# An antibody Fv against an iron-molybdenum cofactor biosynthesis domain

The starting design is an antibody Fv that sits against an acidic, partly helical face of a bacterial dinitrogenase iron-molybdenum cofactor biosynthesis domain-containing protein. All structures and binding outcomes described here come from computational prediction, not from experiment.

Target sequence: MKIVIISKAEYVAPRFDLATEVTIYSVISGRTKGEPRTVLLPGPSGDDLCGLILKEDANMIVCGGIEEEHYQYLVWKKIKVVDRVIGKTADVLSLALAGNLQAGAIVRGEVDGGSEK

Starting Fv: VH: EVQLVESGGDLVKPGGSLKLSCAASGFTVSKYRMSWVRQTPDKRLEWVATIYPRVADIYYPDTVKGRFTISRDNAKNTLYLQMSSLKSEDTAMYYCTRRDLNFGPEPTQSEYWGQGTSVTVSS VL: NIMMTQSPSSLAVSAGEKVTMNCKSSQSLLVSYLGKNRLAWYQQKPGQSPKLLIYWASTRASGVPDRFTGSGSGTDFTLTISSVQTEDLAVYYCHQWSSSSQETFGGGTKLEIK

Predicted complex (target, then binder):
């Protein structure tokens, strides 16, 4: 199973179509396998990002705001889209692995020495 | 039956403000991509604003950014265009539109346009 | 921003004639993973709102007669009317929506019937 988080540094990117970074997680039995892979795009493009998501054989994506056209296309391709998510990628990933991440989630991590900028 | 009815067009002086309305029936405005498109007196069409069903997905061209605000009132099922700092080049017929894009075995597109409301910006 | 250039700006033909009009974009409109172009054609008859004619460059909208054909890919697109009817008197616009933050119409091609 592959989970792709549309990211901006340590956070879920606010806008799918403006993102230039994705983080790809391989998941087996509810746990990440190996190190996550970060892919940088040469520039923002929702169309190119959809192409990347398909090329990576993603099962699920996590993102912020996403255009209706891209959302409908990914869902039609049987990719689960959890959109309108706000939070750190690590915290969001933990919820996704537990099956507890819902669209519209505002994920507040505990204070652990890292703070939102 | 899907219907879009624009209103609120008027004659205003440069620097003035105006709020356009688009009353929708036959569908729920908050579930669809809604736009304003204007047609200037020389018959050119210009996209003016788009609001998507998802929060924070609002887009403007540079020509109106900072002066125009698209919004919707879900209780009234109505789309709005708040215009400020109006210029003579904002003189146009303003159309409210809905564009549906469906992805599936055969991707389709359908559109609905209102009749328009006329805005004149003149001294 | 993607510029859309239509040509000719106007033309006049007799009923029954074939008409070809062109639209050129400053950047490719092809969405490679779909194999489709983000390009539409609109018809606006006098006194009416614009009406969607062709979408995805070559697909006729519902109720559009088969005499209307859209073609082209990438940056060069064509609308063809195989046998013009008197009710085809209109301005025809091409339109692109390559991103949610950028939509552009061509300047239009006015079709007149002699």
């Amino acid at each position: 199973m592959k989970i792709v988080i549309i990211s901006k540094a340590e956070y879920v990117a606010p806008r799918f179509d403006l993102a230039t970074e994705v983080t790809i997680y391989s998941v087996i039995s509810g746990r990440t396998k190996g190190e996550p892979r970060t892919v940088l795009l040469p520039g923002p493009s929702g169309d190119d990002l959809c192409g990347l998501i398909l090329k990576e054989d993603a099962n699920m994506i996590v993102c912020g705001g996403i255009e209706e056209e891209h959302y409908q296309y990914l869902v039609w391709k049987k990719i689960k889209v959890v959109d309108r998510v706000i939070g750190k990628t690590a915290d969001v990933l933990s919820l996704a692995l537990a099956g507890n991440l819902q669209a519209g989630a505002i994920v507040r991590g505990e204070v652990d020495g890292g703070s939102e900028k | 039956e899907v219907q879009l009815v624009e209103s609120g067009g008027d004659l205003v002086k440069p620097g003035g403000s105006l709020k356009l309305s688009c009353a929708a029936s036959g569908f729920t405005v908050s579930k669809y991509r809604m736009s304003w498109v204007r047609q200037t007196p020389d018959k050119r069409l210009e996209w003016v604003a788009t609001i998507y069903p998802r929060v924070a997905d609002i887009y403007y061209p540079d020509t109106v950014k900072g002066r125009f605000t698209i919004s919707r009132d879900n209780a009234k099922n109505t789309l709005y265009l708040q215009m400020s700092s109006l210029k003579s080049e904002d003189t146009a017929m303003y159309y409210c539109t809905r564009r549906d894009l469906n992805f599936g075995p055969e991707p389709t597109q359908s559109e609905y346009w209102g009749q328009g409301t006329s805005v004149t910006v003149s001294s | 921003n993607i510029m859309m250039t239509q040509s000719p700006s106007s033309l006049a033909v007799s009923a029954g004639e074939k008409v070809t009009m062109n639209c050129k974009s400053s950047q490719s409109l092809l969405v490679s993973y779909l194999g489709k172009n983000r390009l539409a054609w609109y018809q606006q008859k006098p006194g009416q709102s614009p009406k969607l004619l062709i979408y995805w460059a070559s697909t006729r909208a519902s109720g559009v007669p088969d005499r209307f054909t859209g073609s082209g890919s990438g940056t060069d697109f064509t609308l063809t009317i195989s046998s013009v009817q008197t009710e085809d008197l209109a301005v025809y616009y091409c339109h692109q929506w390559s991103s949610s933050s950028q939509e552009t119409f061509g300047g239009g091609t006015k079709l007149e019937i002699k």

Residues are numbered sequentially along each chain, and the antibody's are marked VH or VL. VH Arg54 forms salt bridges with target Glu68 and Asp83, while VH Arg33 pairs with target Glu69 and VH Asp57 with target Arg15. VH Leu101 and Phe103 rest on the target helix that begins near Glu68. VL Tyr33 lies across target Asp47, Cys50, Gly51, Leu54 and Tyr73, and VL Arg38 links target Asp47 and Glu69.

Each mutant is made from, and compared with, the current lead, which at first is the starting design.

## VH tyrosine 52 to aspartate, alanine 56 to isoleucine and aspartate 57 to asparagine

Predicted binding is stronger with these three replacements, and the mutant becomes the current lead. VH Asp57 and Tyr59 had held target Arg15. Both contacts go, and VH Asn57 instead hydrogen-bonds to target Glu68 and the backbone of Ile66. VH Ile56 reaches target Arg84. Where the tyrosine lay on target Glu67, VH Asp52 lies against Glu68, despite their like charges. The loop seems to find a better seat, though no single replacement can be credited.

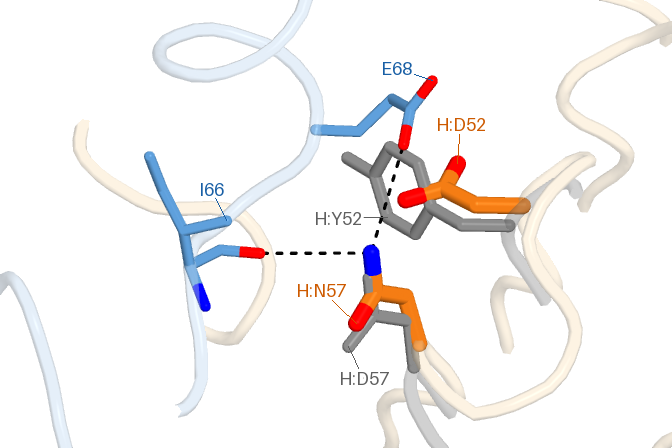
VH aspartate 57 to asparagine and tyrosine 52 to aspartate beside target Ile66 and Glu68, with the old binder laid onto the new pose, old side chains gray, new ones orange and target residues blue. These views use one predicted model apiece and draw its polar contacts as dashes; the discussion ignores those that don't recur across predictions.

## VL serine 100 to glycine

This replacement is expected to enhance affinity and is carried forward. By now the serine only grazes target Glu67, and glycine makes no lasting contact. The contacts do not explain the gain, although glycine may let CDR-L3 adopt a more comfortable backbone shape.

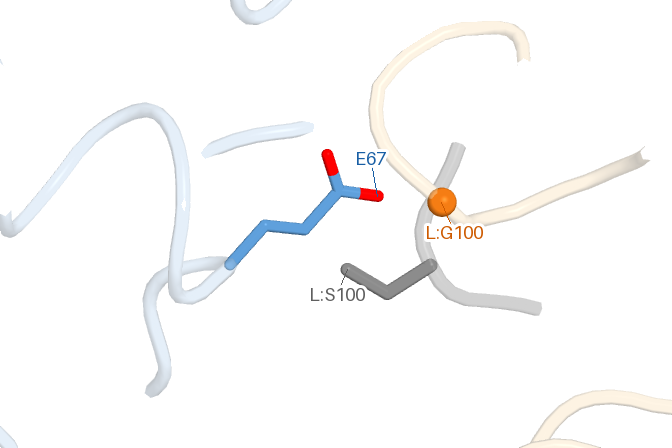
VL serine 100 to glycine near target Glu67.

## VH leucine 101 to phenylalanine, VL leucine 34 to tryptophan and VL serine 101 to aspartate

By the model, this mutant is far less likely to bind, and it is dropped. It has no reliable placement on the target. In the current lead, VH Leu101 rests on target Glu69 and VL Leu34 on target Tyr73, where larger rings may not fit. VL Asp101 would also bring negative charge near target Glu67. Any of the three could be responsible.

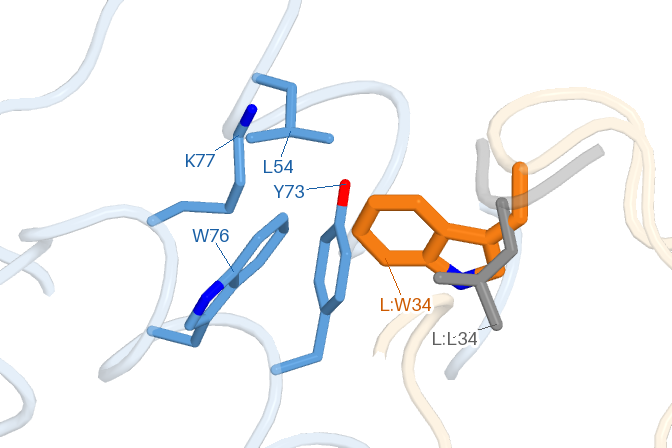
VL leucine 34 to tryptophan, laid onto the earlier pose, with target Leu54, Tyr73, Trp76 and Lys77.

## VH proline 53 to serine

Predicted affinity is about the same, so the proline stays. Its ring lies against target Glu68, whereas serine offers that residue a hydrogen bond. The polar contact appears to be worth roughly as much as the packing it replaces.

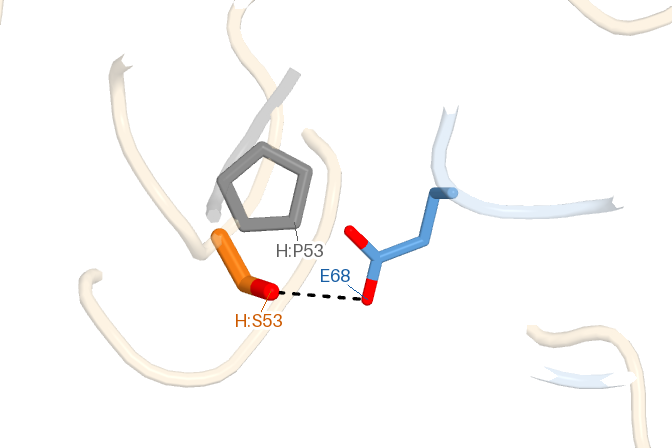
VH proline 53 to serine beside target Glu68.

## VH arginine 33 to serine

Predicted affinity is higher, and this mutant takes over as the current lead. The arginine's original salt bridge with target Glu69 is already gone, and both old and new side chains merely brush target Glu68. VH Leu101, however, gains contact with target Gln72. Removing a long, underused side chain may let CDR-H3 settle against the helix.

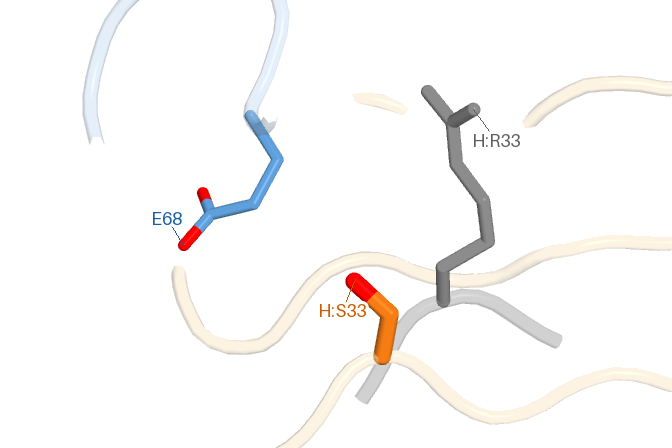
VH arginine 33 to serine near target Glu68.

## VH arginine 99 to valine

The replacement is expected to reduce affinity and is not kept. Neither side chain has a persistent contact with the target, so the cause is probably indirect. The arginine may support the shape of CDR-H3 or add useful positive charge facing an acidic surface.

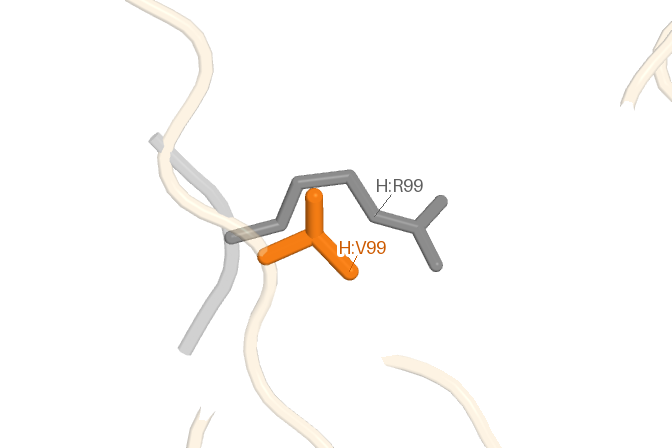
VH arginine 99 to valine, with no target residue close enough to draw.

## VH phenylalanine 103 to serine, VL valine 31 to glutamate and VL leucine 34 to isoleucine

Predicted binding is much weaker, and the current lead stands. The mutant cannot be placed with confidence. VH Phe103 had covered target Glu69, Gln72, Tyr73 and Trp76, a span that serine cannot fill. VL Glu31 puts an acid where valine touched target Asp47. Both are plausible causes, and they obscure any effect of VL Ile34 beside target Tyr73.

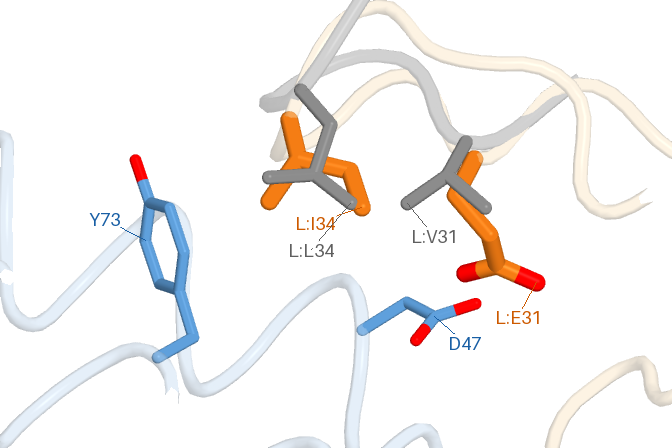
VL leucine 34 to isoleucine and valine 31 to glutamate, laid onto the earlier pose, with target Asp47 and Tyr73.

## VH proline 53 to serine, with VH Ser33 present

On this background, predicted binding is essentially unchanged, and the proline is again retained. Serine now hydrogen-bonds to target Glu68 through both backbone and side chain. The extra bonding may be offset by the loss of proline's packing and rigidity.

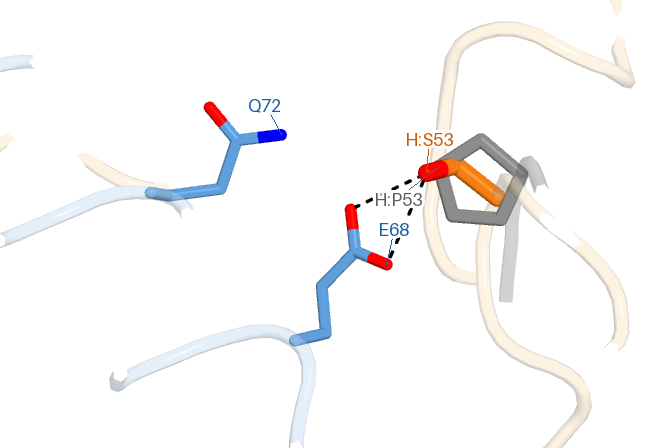
VH proline 53 to serine with target Glu68 and Gln72.

## VH asparagine 57 to aspartate, VH glutamate 106 to serine and VL tryptophan 97 to arginine

This mutant is far inferior by the score and is set aside. VH Asn57 loses its hydrogen bond to the backbone of target Ile66, and the aspartate sits near the like-charged target Glu68. VL Arg97 turns tryptophan's hydrogen bond with target Glu69 into a salt bridge, but neighbouring VL Arg38 stops packing against that glutamate. VH position 106 stays clear of the target. Repulsion and competition between the arginines are both possible explanations.

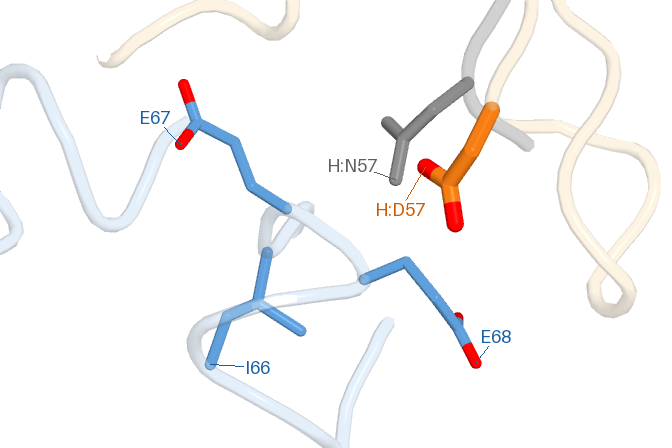
VH asparagine 57 to aspartate with target Ile66, Glu67 and Glu68.

## VH glycine 104 to leucine

Predicted affinity is lower, so glycine remains. Leucine leans on target Trp76, which glycine hardly reached. VH Pro105 joins it there, and VL Ser99 gains a hydrogen bond to target His70. Yet VH Leu101 lets go of target Glu69 and Gln72, suggesting that the loop trades a central grip for less useful contacts.

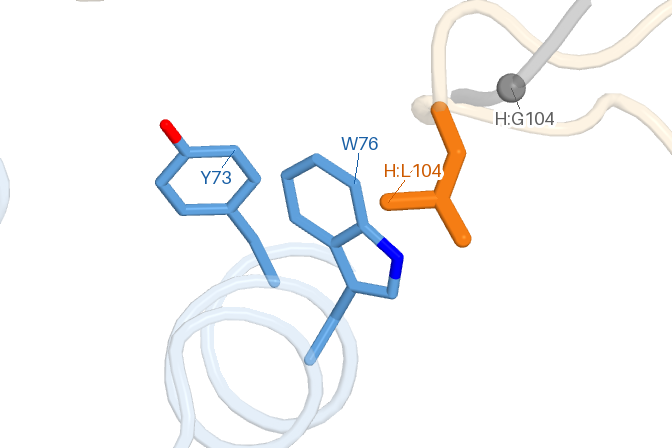
VH glycine 104 to leucine with target Tyr73 and Trp76, the old binder laid onto the new pose.

## VH aspartate 52 to asparagine

The model finds this mutant much less likely to bind, and it is discarded. No dependable pose emerges, although neutralising an acid next to target Glu68 might look helpful. The target contacts do not account for this. Perhaps the aspartate organises its own loop in a way asparagine cannot.

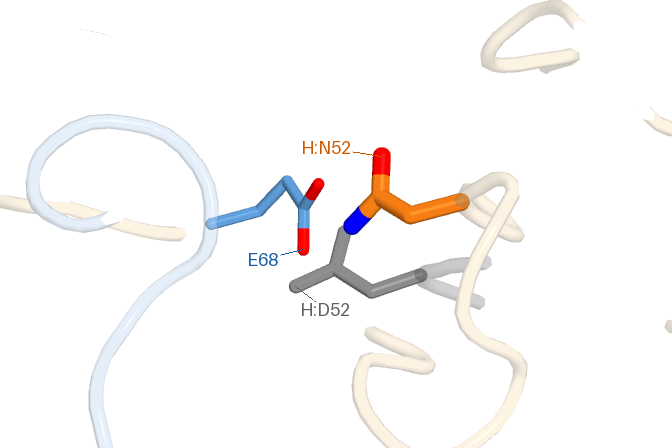
VH aspartate 52 to asparagine beside target Glu68.

## VH arginine 54 to tyrosine, VL leucine 34 to phenylalanine and VL serine 101 to arginine

These replacements are expected to reduce affinity sharply, and none is kept. The pose becomes uncertain. Tyrosine cannot reproduce the salt bridges from VH Arg54 to target Glu68 and Asp83, a likely cost. The changes in VL also add bulk near target Tyr73 and Glu67, so the blame cannot be assigned.

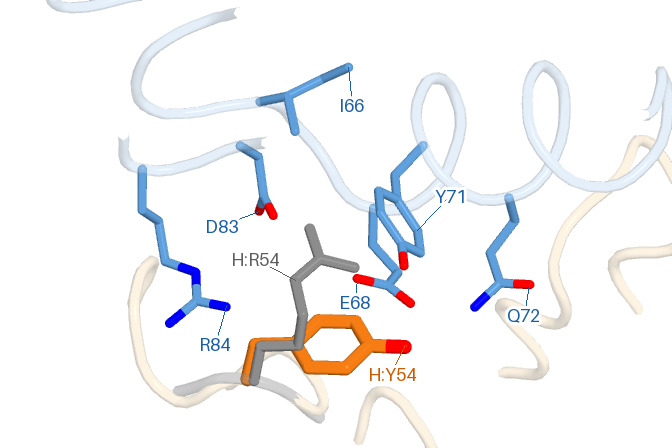
VH arginine 54 to tyrosine, laid onto the earlier pose, with target Ile66, Glu68, Tyr71, Gln72, Asp83 and Arg84.

## VH arginine 54 to histidine and VL tyrosine 33 to tryptophan

Predicted affinity falls steeply, leaving the current lead in place. VH His54 still touches target Tyr71 but offers Glu68 and Asp83 only hydrogen bonds in place of salt bridges. VL Trp33 covers the same patch as tyrosine and adds a hydrogen bond to the backbone of target Asp47. The lost charge is the more evident suspect, though the larger ring is not tested alone.

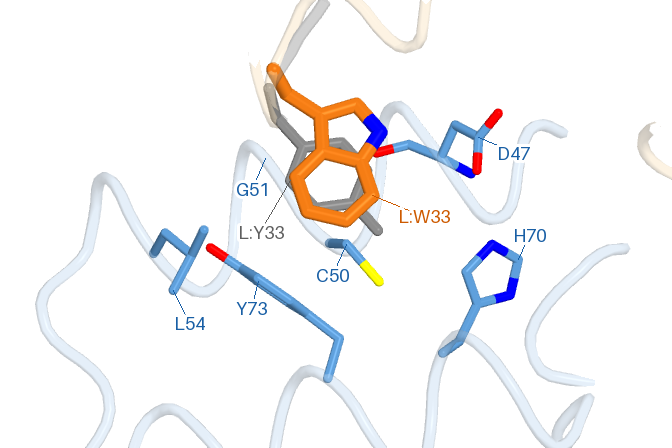
VL tyrosine 33 to tryptophan with target Asp47, Cys50, Gly51, Leu54, His70 and Tyr73.

## VH arginine 54 to serine, VH leucine 101 to histidine and VL tyrosine 33 to asparagine

Binding is predicted to be far weaker, and the mutant is abandoned. It finds no convincing position on the target. The replacements remove the charge at target Glu68 and Asp83, the aliphatic contact with Glu69 and Gln72, and the ring across the Cys50 patch. Their separate costs are unknown.

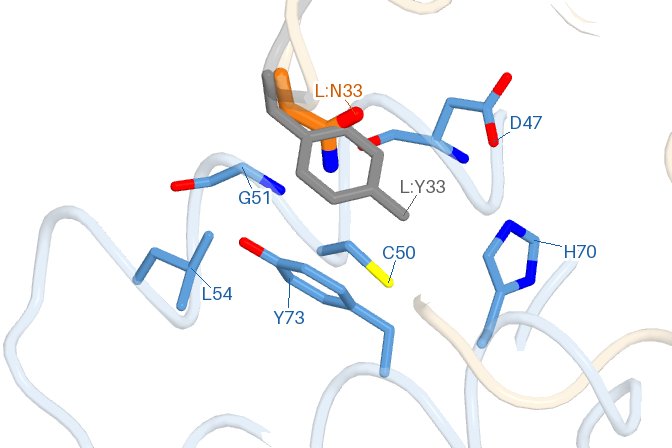
VL tyrosine 33 to asparagine, laid onto the earlier pose, with target Asp47, Cys50, Gly51, Leu54, His70 and Tyr73.

## VH leucine 101 to isoleucine and VL leucine 34 to isoleucine

By the model, this mutant is more likely to bind, and it becomes the current lead. VH Ile101 keeps target Gln72 and shifts from Glu69 to Glu68, while VL Ile34 stays on target Tyr73. VH Arg54 now also packs against target Asp83, and VL Tyr33 gains a backbone hydrogen bond to target Tyr73. Branching closer to the backbone may refine the fit without adding bulk, though the two replacements cannot be separated.

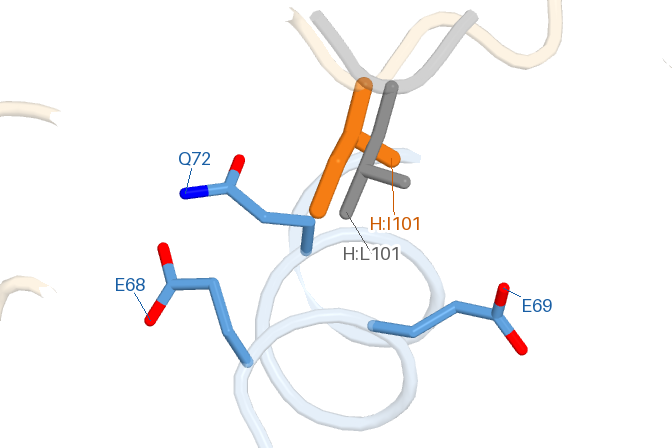
VH leucine 101 to isoleucine with target Glu68, Glu69 and Gln72.

## VH serine 33 to arginine

Predicted binding is weaker with this reversion, so serine stays. Arginine again only skims target Glu68. Hydrogen bonds appear from VH Asp52 to the backbone of target Glu68 and from VL Ser99 to target Glu67. However, VH Arg54 loses its packing on target Asp83, as does VL Tyr33 on target Gly51. The long side chain seems to unsettle the fit.

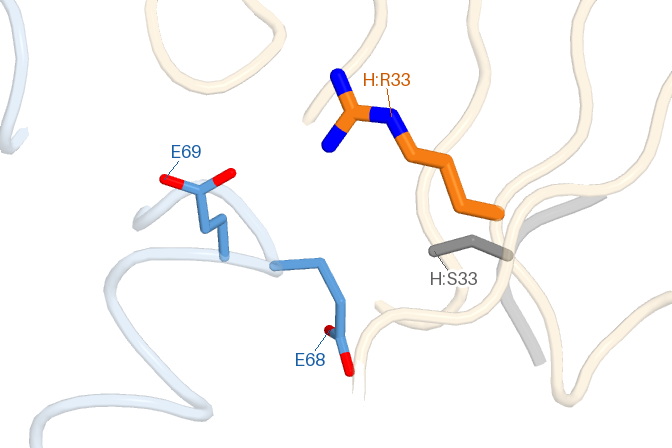
VH serine 33 to arginine with target Glu68 and Glu69.

## VH phenylalanine 103 to leucine, VH glycine 104 to aspartate and VL isoleucine 34 to valine

Predicted affinity is much lower, and the mutant is not adopted. VH Leu103 keeps target Glu69 and Tyr73 but no longer reaches Gln72 or Trp76. VH Asp104 hydrogen-bonds to that tryptophan, VH Pro105 rests on it, and VL Val34 still meets target Tyr73. Losing the ring and the glycine may both matter, and the new contacts evidently do not compensate.

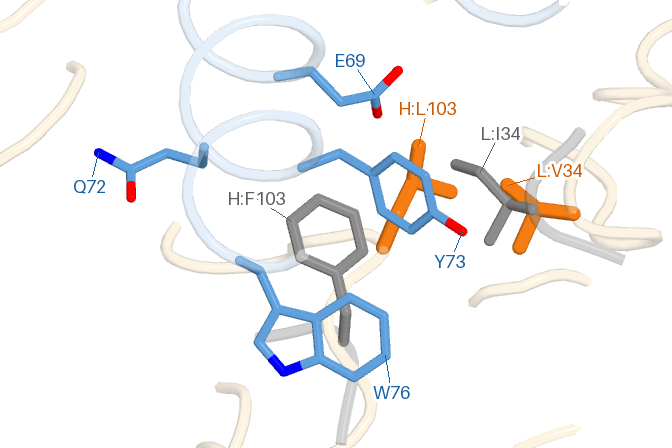
VH phenylalanine 103 to leucine and VL isoleucine 34 to valine with target Glu69, Gln72, Tyr73 and Trp76.

## What the predictions favor

The best design is the mutant with isoleucine at VH 101 and VL 34, which also carries VH Ser33, Asp52, Ile56 and Asn57 and VL Gly100. Its interface is confidently modelled, and its predicted binding is far stronger than that of the starting design.

Final Fv: VH: EVQLVESGGDLVKPGGSLKLSCAASGFTVSKYSMSWVRQTPDKRLEWVATIDPRVINIYYPDTVKGRFTISRDNAKNTLYLQMSSLKSEDTAMYYCTRRDINFGPEPTQSEYWGQGTSVTVSS VL: NIMMTQSPSSLAVSAGEKVTMNCKSSQSLLVSYIGKNRLAWYQQKPGQSPKLLIYWASTRASGVPDRFTGSGSGTDFTLTISSVQTEDLAVYYCHQWSSGSQETFGGGTKLEIK

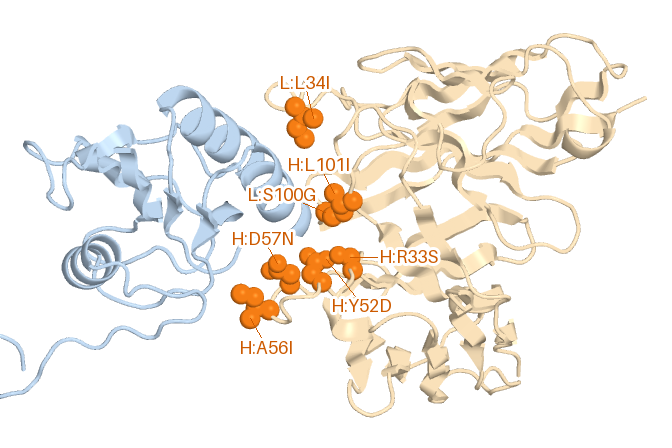
The final complex, with the target pale blue, the binder pale orange and side chains that differ from the start as orange spheres.

The predictions favor positive charge placed precisely on the target's acids: VH Arg54 at Glu68 and Asp83, and VL Arg38 at Asp47 and Glu69. Neutral hydrogen-bond donors complete the arrangement, with VH Asn57 at the backbone of target Ile66 and VL Trp97 at target Glu69. VH position 52 prefers aspartate to asparagine, despite the nearby acid.

The helices appear to want aromatic cover, from VH Phe103 over target Glu69, Gln72, Tyr73 and Trp76 and from VL Tyr33 over the Cys50 patch. Medium-sized aliphatic side chains suit VH 101 and VL 34. Much of this evidence, like that for VH 54 and 57, comes from combined replacements.

Single replacements favor small residues at VH 33, VH 104 and VL 100, support keeping VH Arg99, and allow proline or serine at VH 53. The changes to avoid are those that remove the bridging charge or the aromatic cover, or that add bulk to gain peripheral contacts at the expense of the central fit.